# Substitutions in a nanobody against a HicB-like antitoxin

The starting design is a nanobody of 124 residues, and the calculation cannot place it reliably on its target, a HicB-like antitoxin domain-containing protein from Brachyspira. All structures and binding outcomes described here come from computer prediction rather than measurement.

Target sequence: MKKNIETFVANIYKVKSGYNSTFYDFDGCVSAGKTLEETVNNSKVALQMHIDGMIEDGEKIPKASSLEKIIKETEDEPITRMLIEVKVSREKKKRIDITLDESLLKTIDNLSPNRSEFISLAAKNYISSYYK

Starting design: AVQLQASGGGFVQPGGSLRLSCAASGFTSSSYYMGWFRQAPGKEREFVSNISRTGMYTLYADSVKGRFTISRDNSKNTVYLQMNSLRAEDTATYYCAKTVGAFVGGADDLVDYWGQGTQVTVSS

A model of the two together, with the target as the first chain:
Amino acid sequence: MKKNIETFVANIYKVKSGYNSTFYDFDGCVSAGKTLEETVNNSKVALQMHIDGMIEDGEKIPKASSLEKIIKETEDEPITRMLIEVKVSREKKKRIDITLDESLLKTIDNLSPNRSEFISLAAKNYISSYYK
Amino acid sequence: AVQLQASGGGFVQPGGSLRLSCAASGFTSSSYYMGWFRQAPGKEREFVSNISRTGMYTLYADSVKGRFTISRDNSKNTVYLQMNSLRAEDTATYYCAKTVGAFVGGADDLVDYWGQGTQVTVSS
Repeated sequence: MKKNIETFVANIYKVKSGYNSTFYDFDGCVSAGKTLEETVNNSKVALQMHIDGMIEDGEKIPKASSLEKIIKETEDEPITRMLIEVKVSREKKKRIDITLDESLLKTIDNLSPNRSEFISLAAKNYISSYYK
Repeated sequence: AVQLQASGGGFVQPGGSLRLSCAASGFTSSSYYMGWFRQAPGKEREFVSNISRTGMYTLYADSVKGRFTISRDNSKNTVYLQMNSLRAEDTATYYCAKTVGAFVGGADDLVDYWGQGTQVTVSS
């Protein structure tokens, strides 16, 4: 019912120095912590950053795999699994025309392969600073 | 061949500042998340900071939040760590790494390191 909130399964493993987490649906999205609580909190932070980065790059966010599929396809047995909520923006994009200083645009192009995503994120950051 | 060269370490007094650099070669660093990690003598390597491909999203360990700033210049294939308000407990060898995606927490077997670290020593 909540728009933009989606849930994915984290596999939590006990390791020598504490706990590790991985996400079946997101290769390379990992976290660690000394306690279970710390690891779960870190997994939410990591997943949010991973999803935000995928959206920034124009990658499609996968549909959450079922727990049954994850259990069947997970070779190493985790000590537990957790449902992790994250914000996923699937907003439609609208084309607009804007004018920027040439030097600013050159700098943006040097920093990013996708100027539209760069500008959109910069605008979001600036808007966010209004509330701090 | 992929290489990551961390530099910019040194000796500094408590409260001082240093800026670390991580020059990447053999790959396009803007295709990866990049991170900083550190290891003090006798301790395990720990997470410091992580940055998204364009640099718009960043994460920090609680111990450095508000004092350290990660950034990147993709035109120079380089990642930076600005370290302010340095404390004795920040003394460590600092390493940079590339990651497939976001990484938060420890540095056990979750991150591959490429190259030598740079020593940061904070003492009065």

Residues are numbered sequentially along each chain, without an antibody numbering scheme. CDR1, CDR2 and CDR3 are the binder's variable loops. Each step alters the binder and is compared with the running best, initially the starting design. Only improvements are carried forward.

## Step 1: G105N and G106R

Adjacent CDR3 glycines, with no established target contacts, become asparagine and arginine. The pair is computed to be unfavorable. Placement remains uncertain, so contacts cannot explain the result.

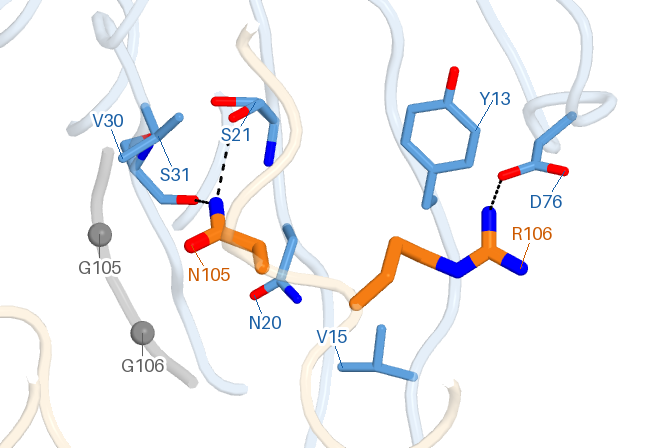
G105N and G106R with target Y13, N20, V30 and D76, showing old side chains in gray, new ones in orange and target residues in blue. Throughout, dashed lines are the polar contacts of just the one model drawn; the text goes by what most predictions agree on, which may be fewer bonds.

## Step 2: G101A

G101 in CDR3, whose partners are likewise unknown, gains a methyl group. The calculation disfavors the substitution and again finds no dependable pose. Glycine permits backbone angles that alanine resists, and the loop may need that freedom.

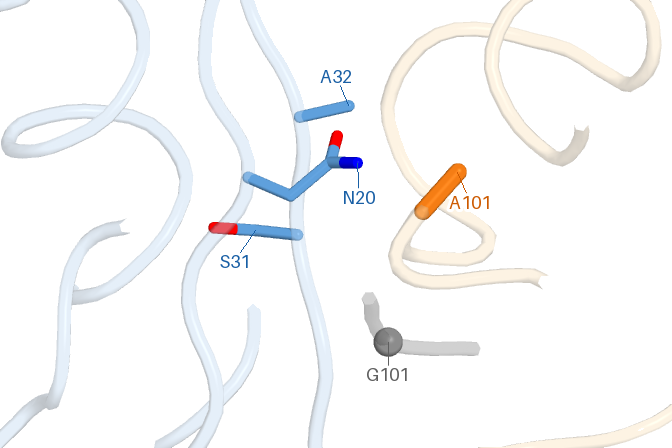
G101A with target N20, S31 and A32.

## Step 3: R53N

In CDR2, the long, positive R53, with no assigned partner, becomes a shorter, neutral asparagine. This is computed to be unfavorable. Charge or reach may matter, though there is no reliable pose to confirm either.

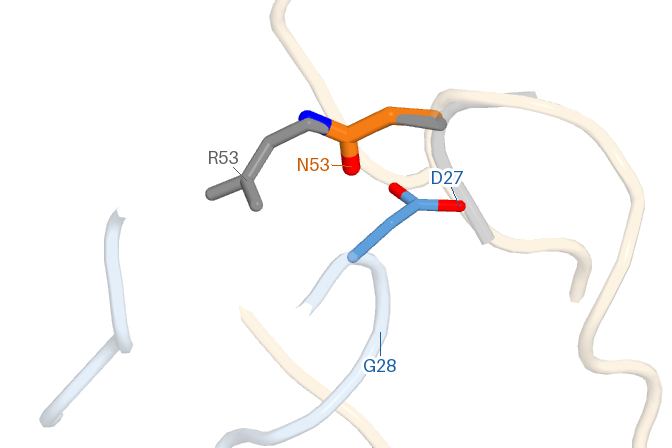
R53N with target D27 and G28.

## Step 4: L59Y and G106S

L59 in CDR2 becomes aromatic and G106 in CDR3 becomes serine; neither has defined contacts beforehand. The calculation is essentially indifferent, and the starting design stays. The variant is still not securely placed, and its substitutions could be individually neutral or could offset each other.

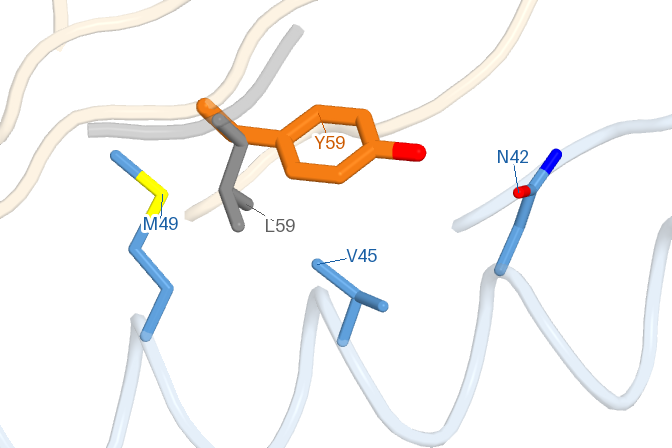
L59Y with target N42, V45 and M49.

## Step 5: R53N and A102Y

R53N is now paired with a bulky tyrosine in place of A102 in CDR3, both at positions without known contacts. The combination is disfavored by the calculation, and its pose is unresolved. Since R53N is unfavorable alone, the tyrosine's own effect is unclear.

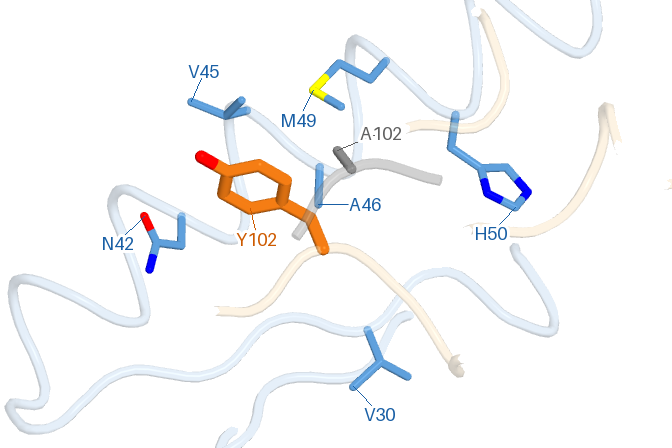
A102Y with target V30, A46, M49 and H50.

## Step 6: Y33V and L110W

CDR1 loses an aromatic side chain at Y33 while CDR3 gains one at L110, with no earlier contacts to go by. The exchange is computed to be unfavorable. No trustworthy pose emerges, and the two effects cannot be separated.

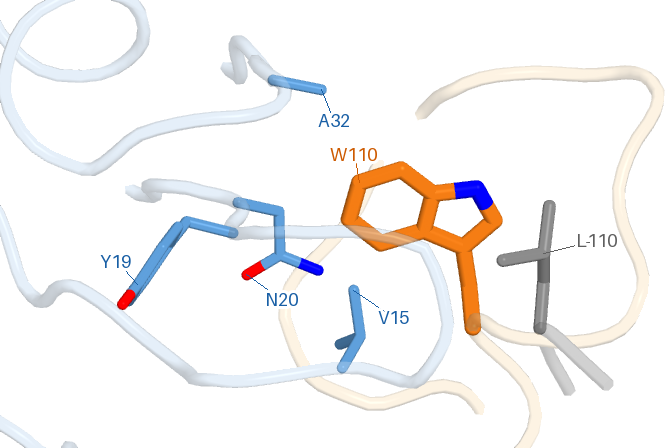
L110W with target V15, Y19, N20 and A32.

## Step 7: T58Q and G105P

T58 in CDR2 becomes glutamine and G105 in CDR3 becomes proline; their original partners are undetermined. The calculation disfavors the pair. Proline might restrict the loop awkwardly, but the unsettled pose leaves either substitution as a possible cause.

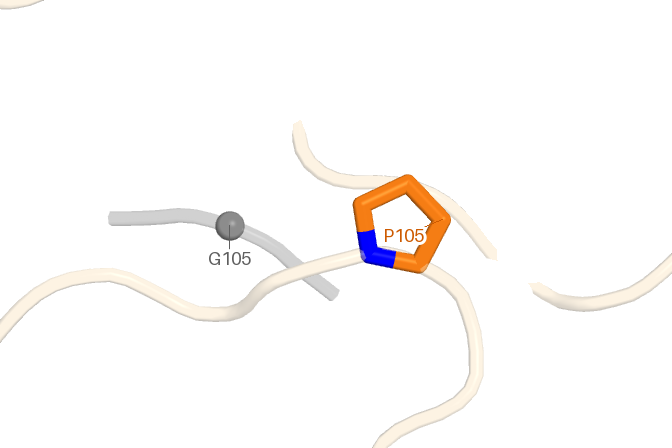
G105P, with no target residue near enough to draw.

## Step 8: G55H

Histidine replaces G55, a CDR2 residue with no established contact. The result is computed to be unfavorable. Placement is still ambiguous, so a need for glycine's flexibility here is only a conjecture.

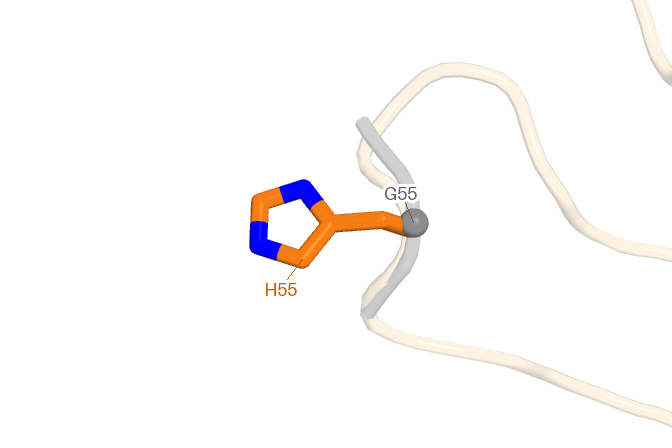
G55H, with no target residue within drawing range.

## Step 9: R53H and V104N

R53 in CDR2 becomes histidine, and the hydrophobic V104 in CDR3 becomes polar asparagine. Neither has an identified partner. This variant is disfavored by the calculation and lacks a clear pose. Every replacement of R53 so far accompanies a decline, although V104N may also contribute here.

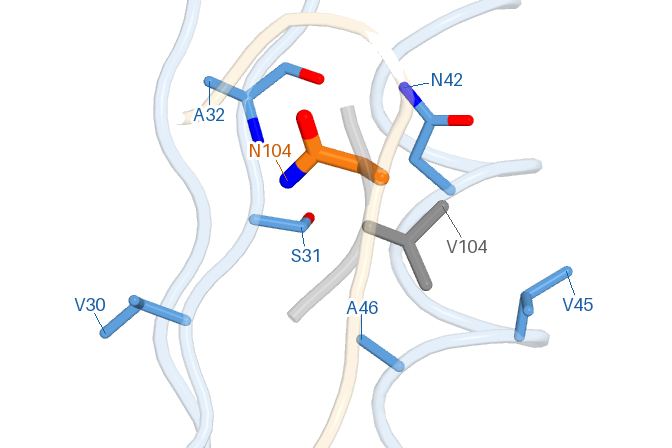
V104N with target V30, A32, N42, V45 and A46.

## Step 10: Y33A

Y33 in CDR1, its contacts undefined, is cut back to alanine. The truncation is computed to be unfavorable. Although the pose stays uncertain, this isolated change suggests that the tyrosine is useful, consistent with step 6.

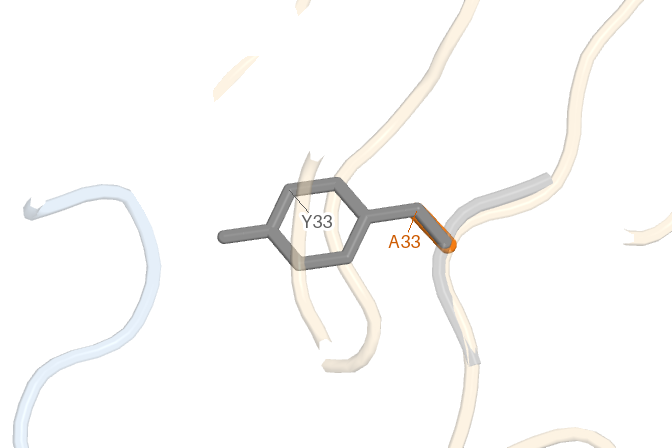
Y33A, with no target residue close enough to show.

## Step 11: T54Y

T54 in CDR2, also without a defined partner, is enlarged to tyrosine. The modelled interface improves, and this variant becomes the running best.

The binder now has a credible pose. Y54 lies against target E56, L111, S112 and P113, and its backbone hydrogen-bonds to E56. The broad ring plausibly supplies enough contact surface to settle the binder in one orientation.

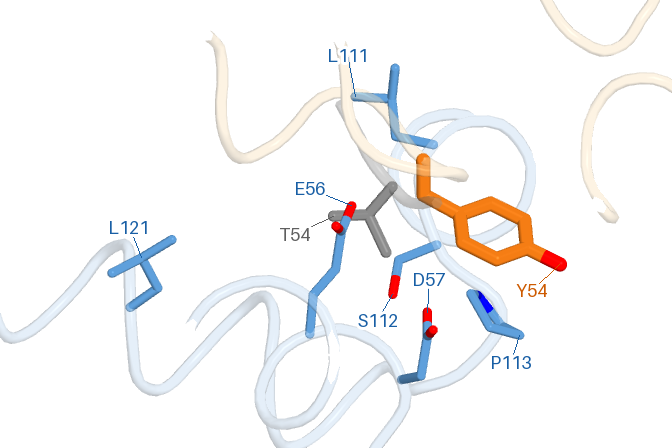
T54Y with target E56, L111, S112 and P113.

## Step 12: G106S

G106 in CDR3, which makes no consistent target contact, becomes serine. The substitution is favored by the calculation and joins T54Y in the running best.

S106 only grazes target A32, which hardly explains the gain. Serine may instead bias the loop toward a suitable shape. Its neutral showing in step 4 came with L59Y and without Y54, so context appears to matter.

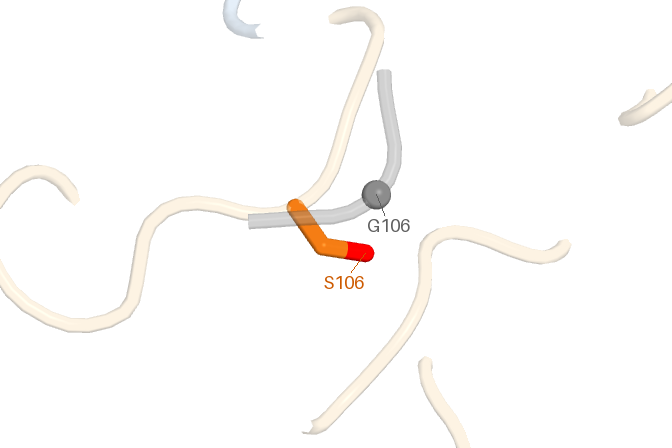
G106S, with no target residue near enough to draw.

## Step 13: Y57E and G105M

Y57 in CDR2, which rests against target D52 and E56, becomes glutamate. G105 in CDR3, in marginal contact with target A32 and N42, becomes methionine. The modelled interface deteriorates sharply, and both are discarded.

The binder can no longer be placed reliably. Repulsion between the new carboxylate and the acidic target residues is a reasonable explanation, but methionine could also disturb CDR3.

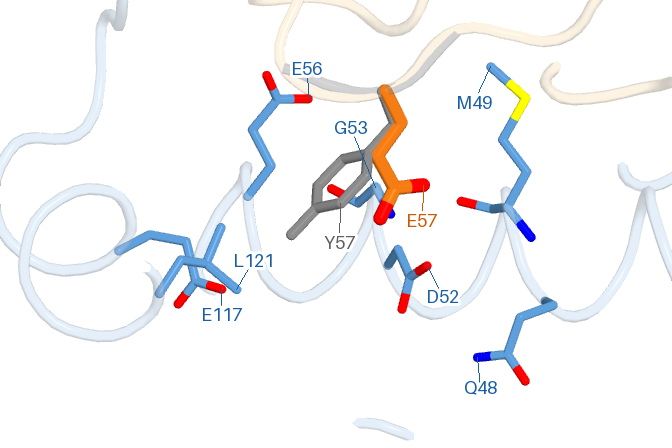
Y57E, overlaid on the earlier pose, with target M49, D52 and E56.

## Step 14: Y54T and Y57S

Two CDR2 tyrosines give way to small hydroxyl-bearing residues. Y54, now packed only against target E56, returns to threonine, and Y57, against target D52 and E56, becomes serine. The pair is computed to be favorable and enters the running best alongside G106S.

T54 touches target E56 and hydrogen-bonds to it. S57 meets target M49 and bonds to E56 through both side chain and backbone. Meanwhile, binder G55 and M56 lose their backbone hydrogen bonds to that glutamate.

The loop seems to regroup around the carboxylate, which short hydroxyl donors suit well. Neither substitution can be credited alone, and comparison with step 11 suggests that the preferred residue at position 54 depends on the rest of the binder.

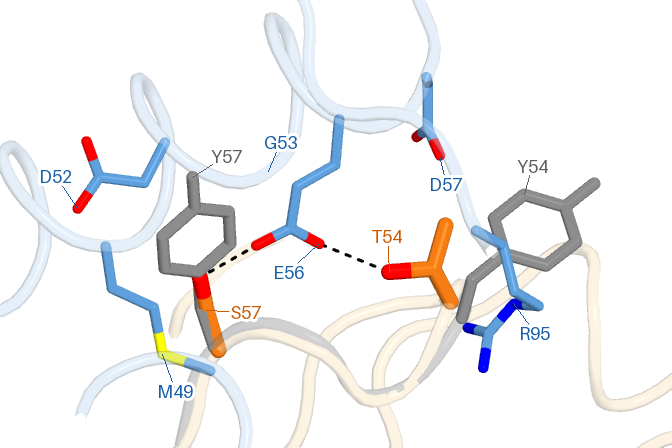
Y54T and Y57S with target M49, D52, E56 and D57.

## Step 15: A102G

A102 in CDR3 loses its methyl group. The alanine nestles against target A46, M49 and H50, while its backbone hydrogen-bonds to H50 and to the backbone of target V30. The calculation disfavors glycine, so alanine stays.

G102 preserves the hydrogen bonds but loses the packing. The methyl group probably fills a small space against the target helix, and it may also steady the loop.

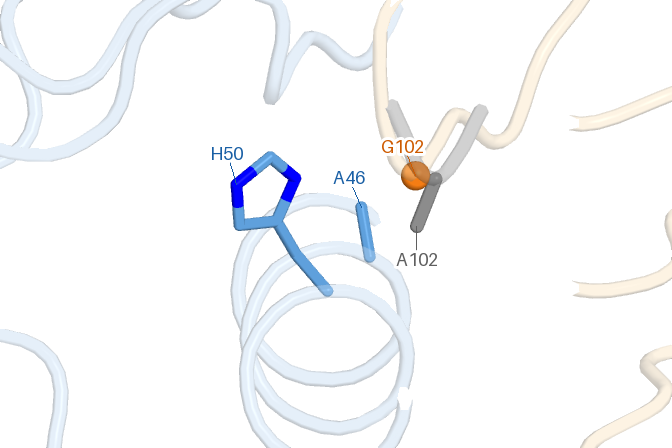
A102G with target A46 and H50.

## Step 16: V100K

V100 in CDR3, which contacts target G28, becomes lysine. The modelled interface improves, and the running best takes up the substitution.

K100 keeps the G28 contact, lies along target D27 and forms a salt bridge with it. Lysine likely suits this loop because its hydrocarbon stem can pack while its positive tip reaches the aspartate.

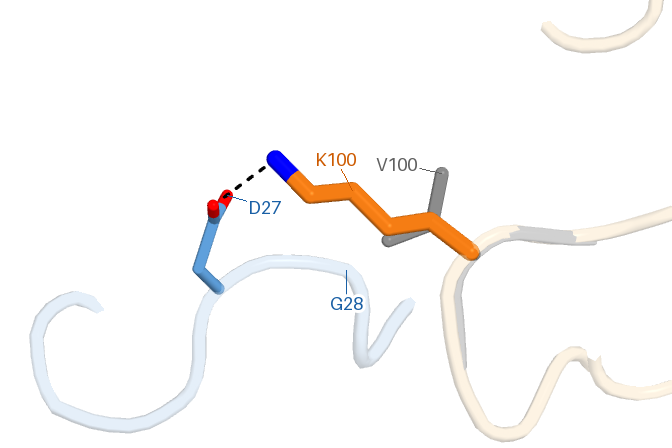
V100K with target D27 and G28.

## Step 17: M56G

Binder M56 in CDR2, which leans on target E56, becomes glycine. The change is computed to be unfavorable, and methionine is retained.

G56 scarcely reaches the glutamate. Lost packing may account for the decline, perhaps together with a looser loop between the hydrogen-bonding T54 and S57.

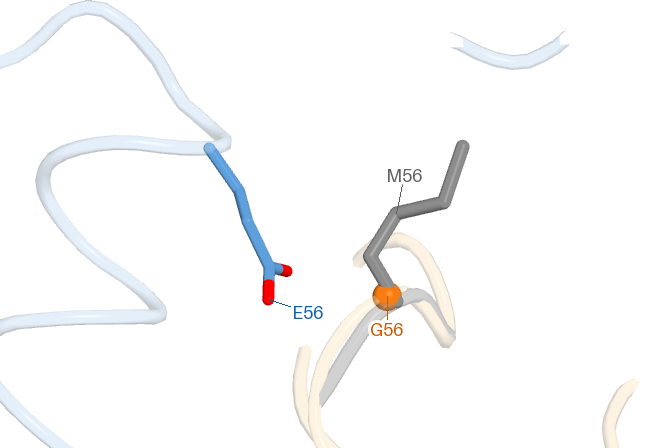
M56G with target E56.

## The final design

The overall best is the design from step 16, which the calculation strongly favors over the start and places with confidence. It carries Y57S, V100K and G106S, with position 54 back at its original threonine.

Final design: AVQLQASGGGFVQPGGSLRLSCAASGFTSSSYYMGWFRQAPGKEREFVSNISRTGMSTLYADSVKGRFTISRDNSKNTVYLQMNSLRAEDTATYYCAKTKGAFVGSADDLVDYWGQGTQVTVSS

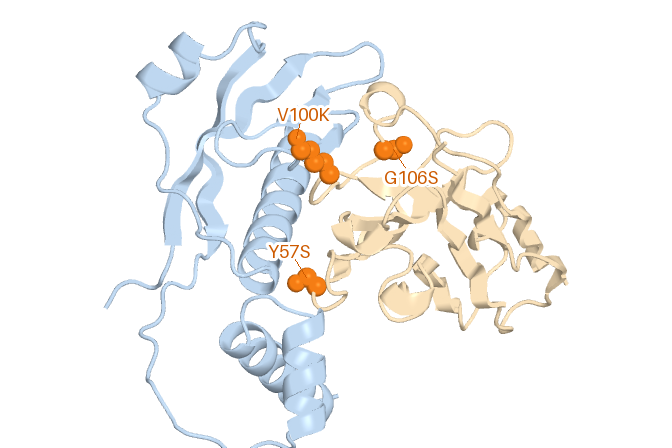
The final complex, with the target in pale blue, the binder in pale orange and side chains that differ from the start as orange spheres.

## What the predictions favor

The predictions favor a CDR3 that pairs its backbone with the target's strand and adjoining loop: binder G101, A102 and V104 hydrogen-bond along target G28, V30 and A32. Compact hydrophobic side chains, A102 and V104, fit against the neighboring helix, while the larger F103 and L110 cover target V30. Binder Y33, N50 and L59 gather around target M49.

Acidic target residues call for hydrogen-bond donors and positive charge. The small hydroxyl residues S52, T54 and S57 engage target E56, with binder M56 packed alongside. Binder R53 pairs with target D57, and K100 with target D27. Framework E44 adds a salt bridge to target K34, though no step tests it. Serine is preferred to glycine at binder position 106, possibly for loop shape.

The predictions argue against trimming binder Y33, M56 or A102, neutralizing R53, or enlarging G55 or G101. Acidic residues at position 57 and replacements of G105 also look unpromising, although that evidence comes only from paired substitutions.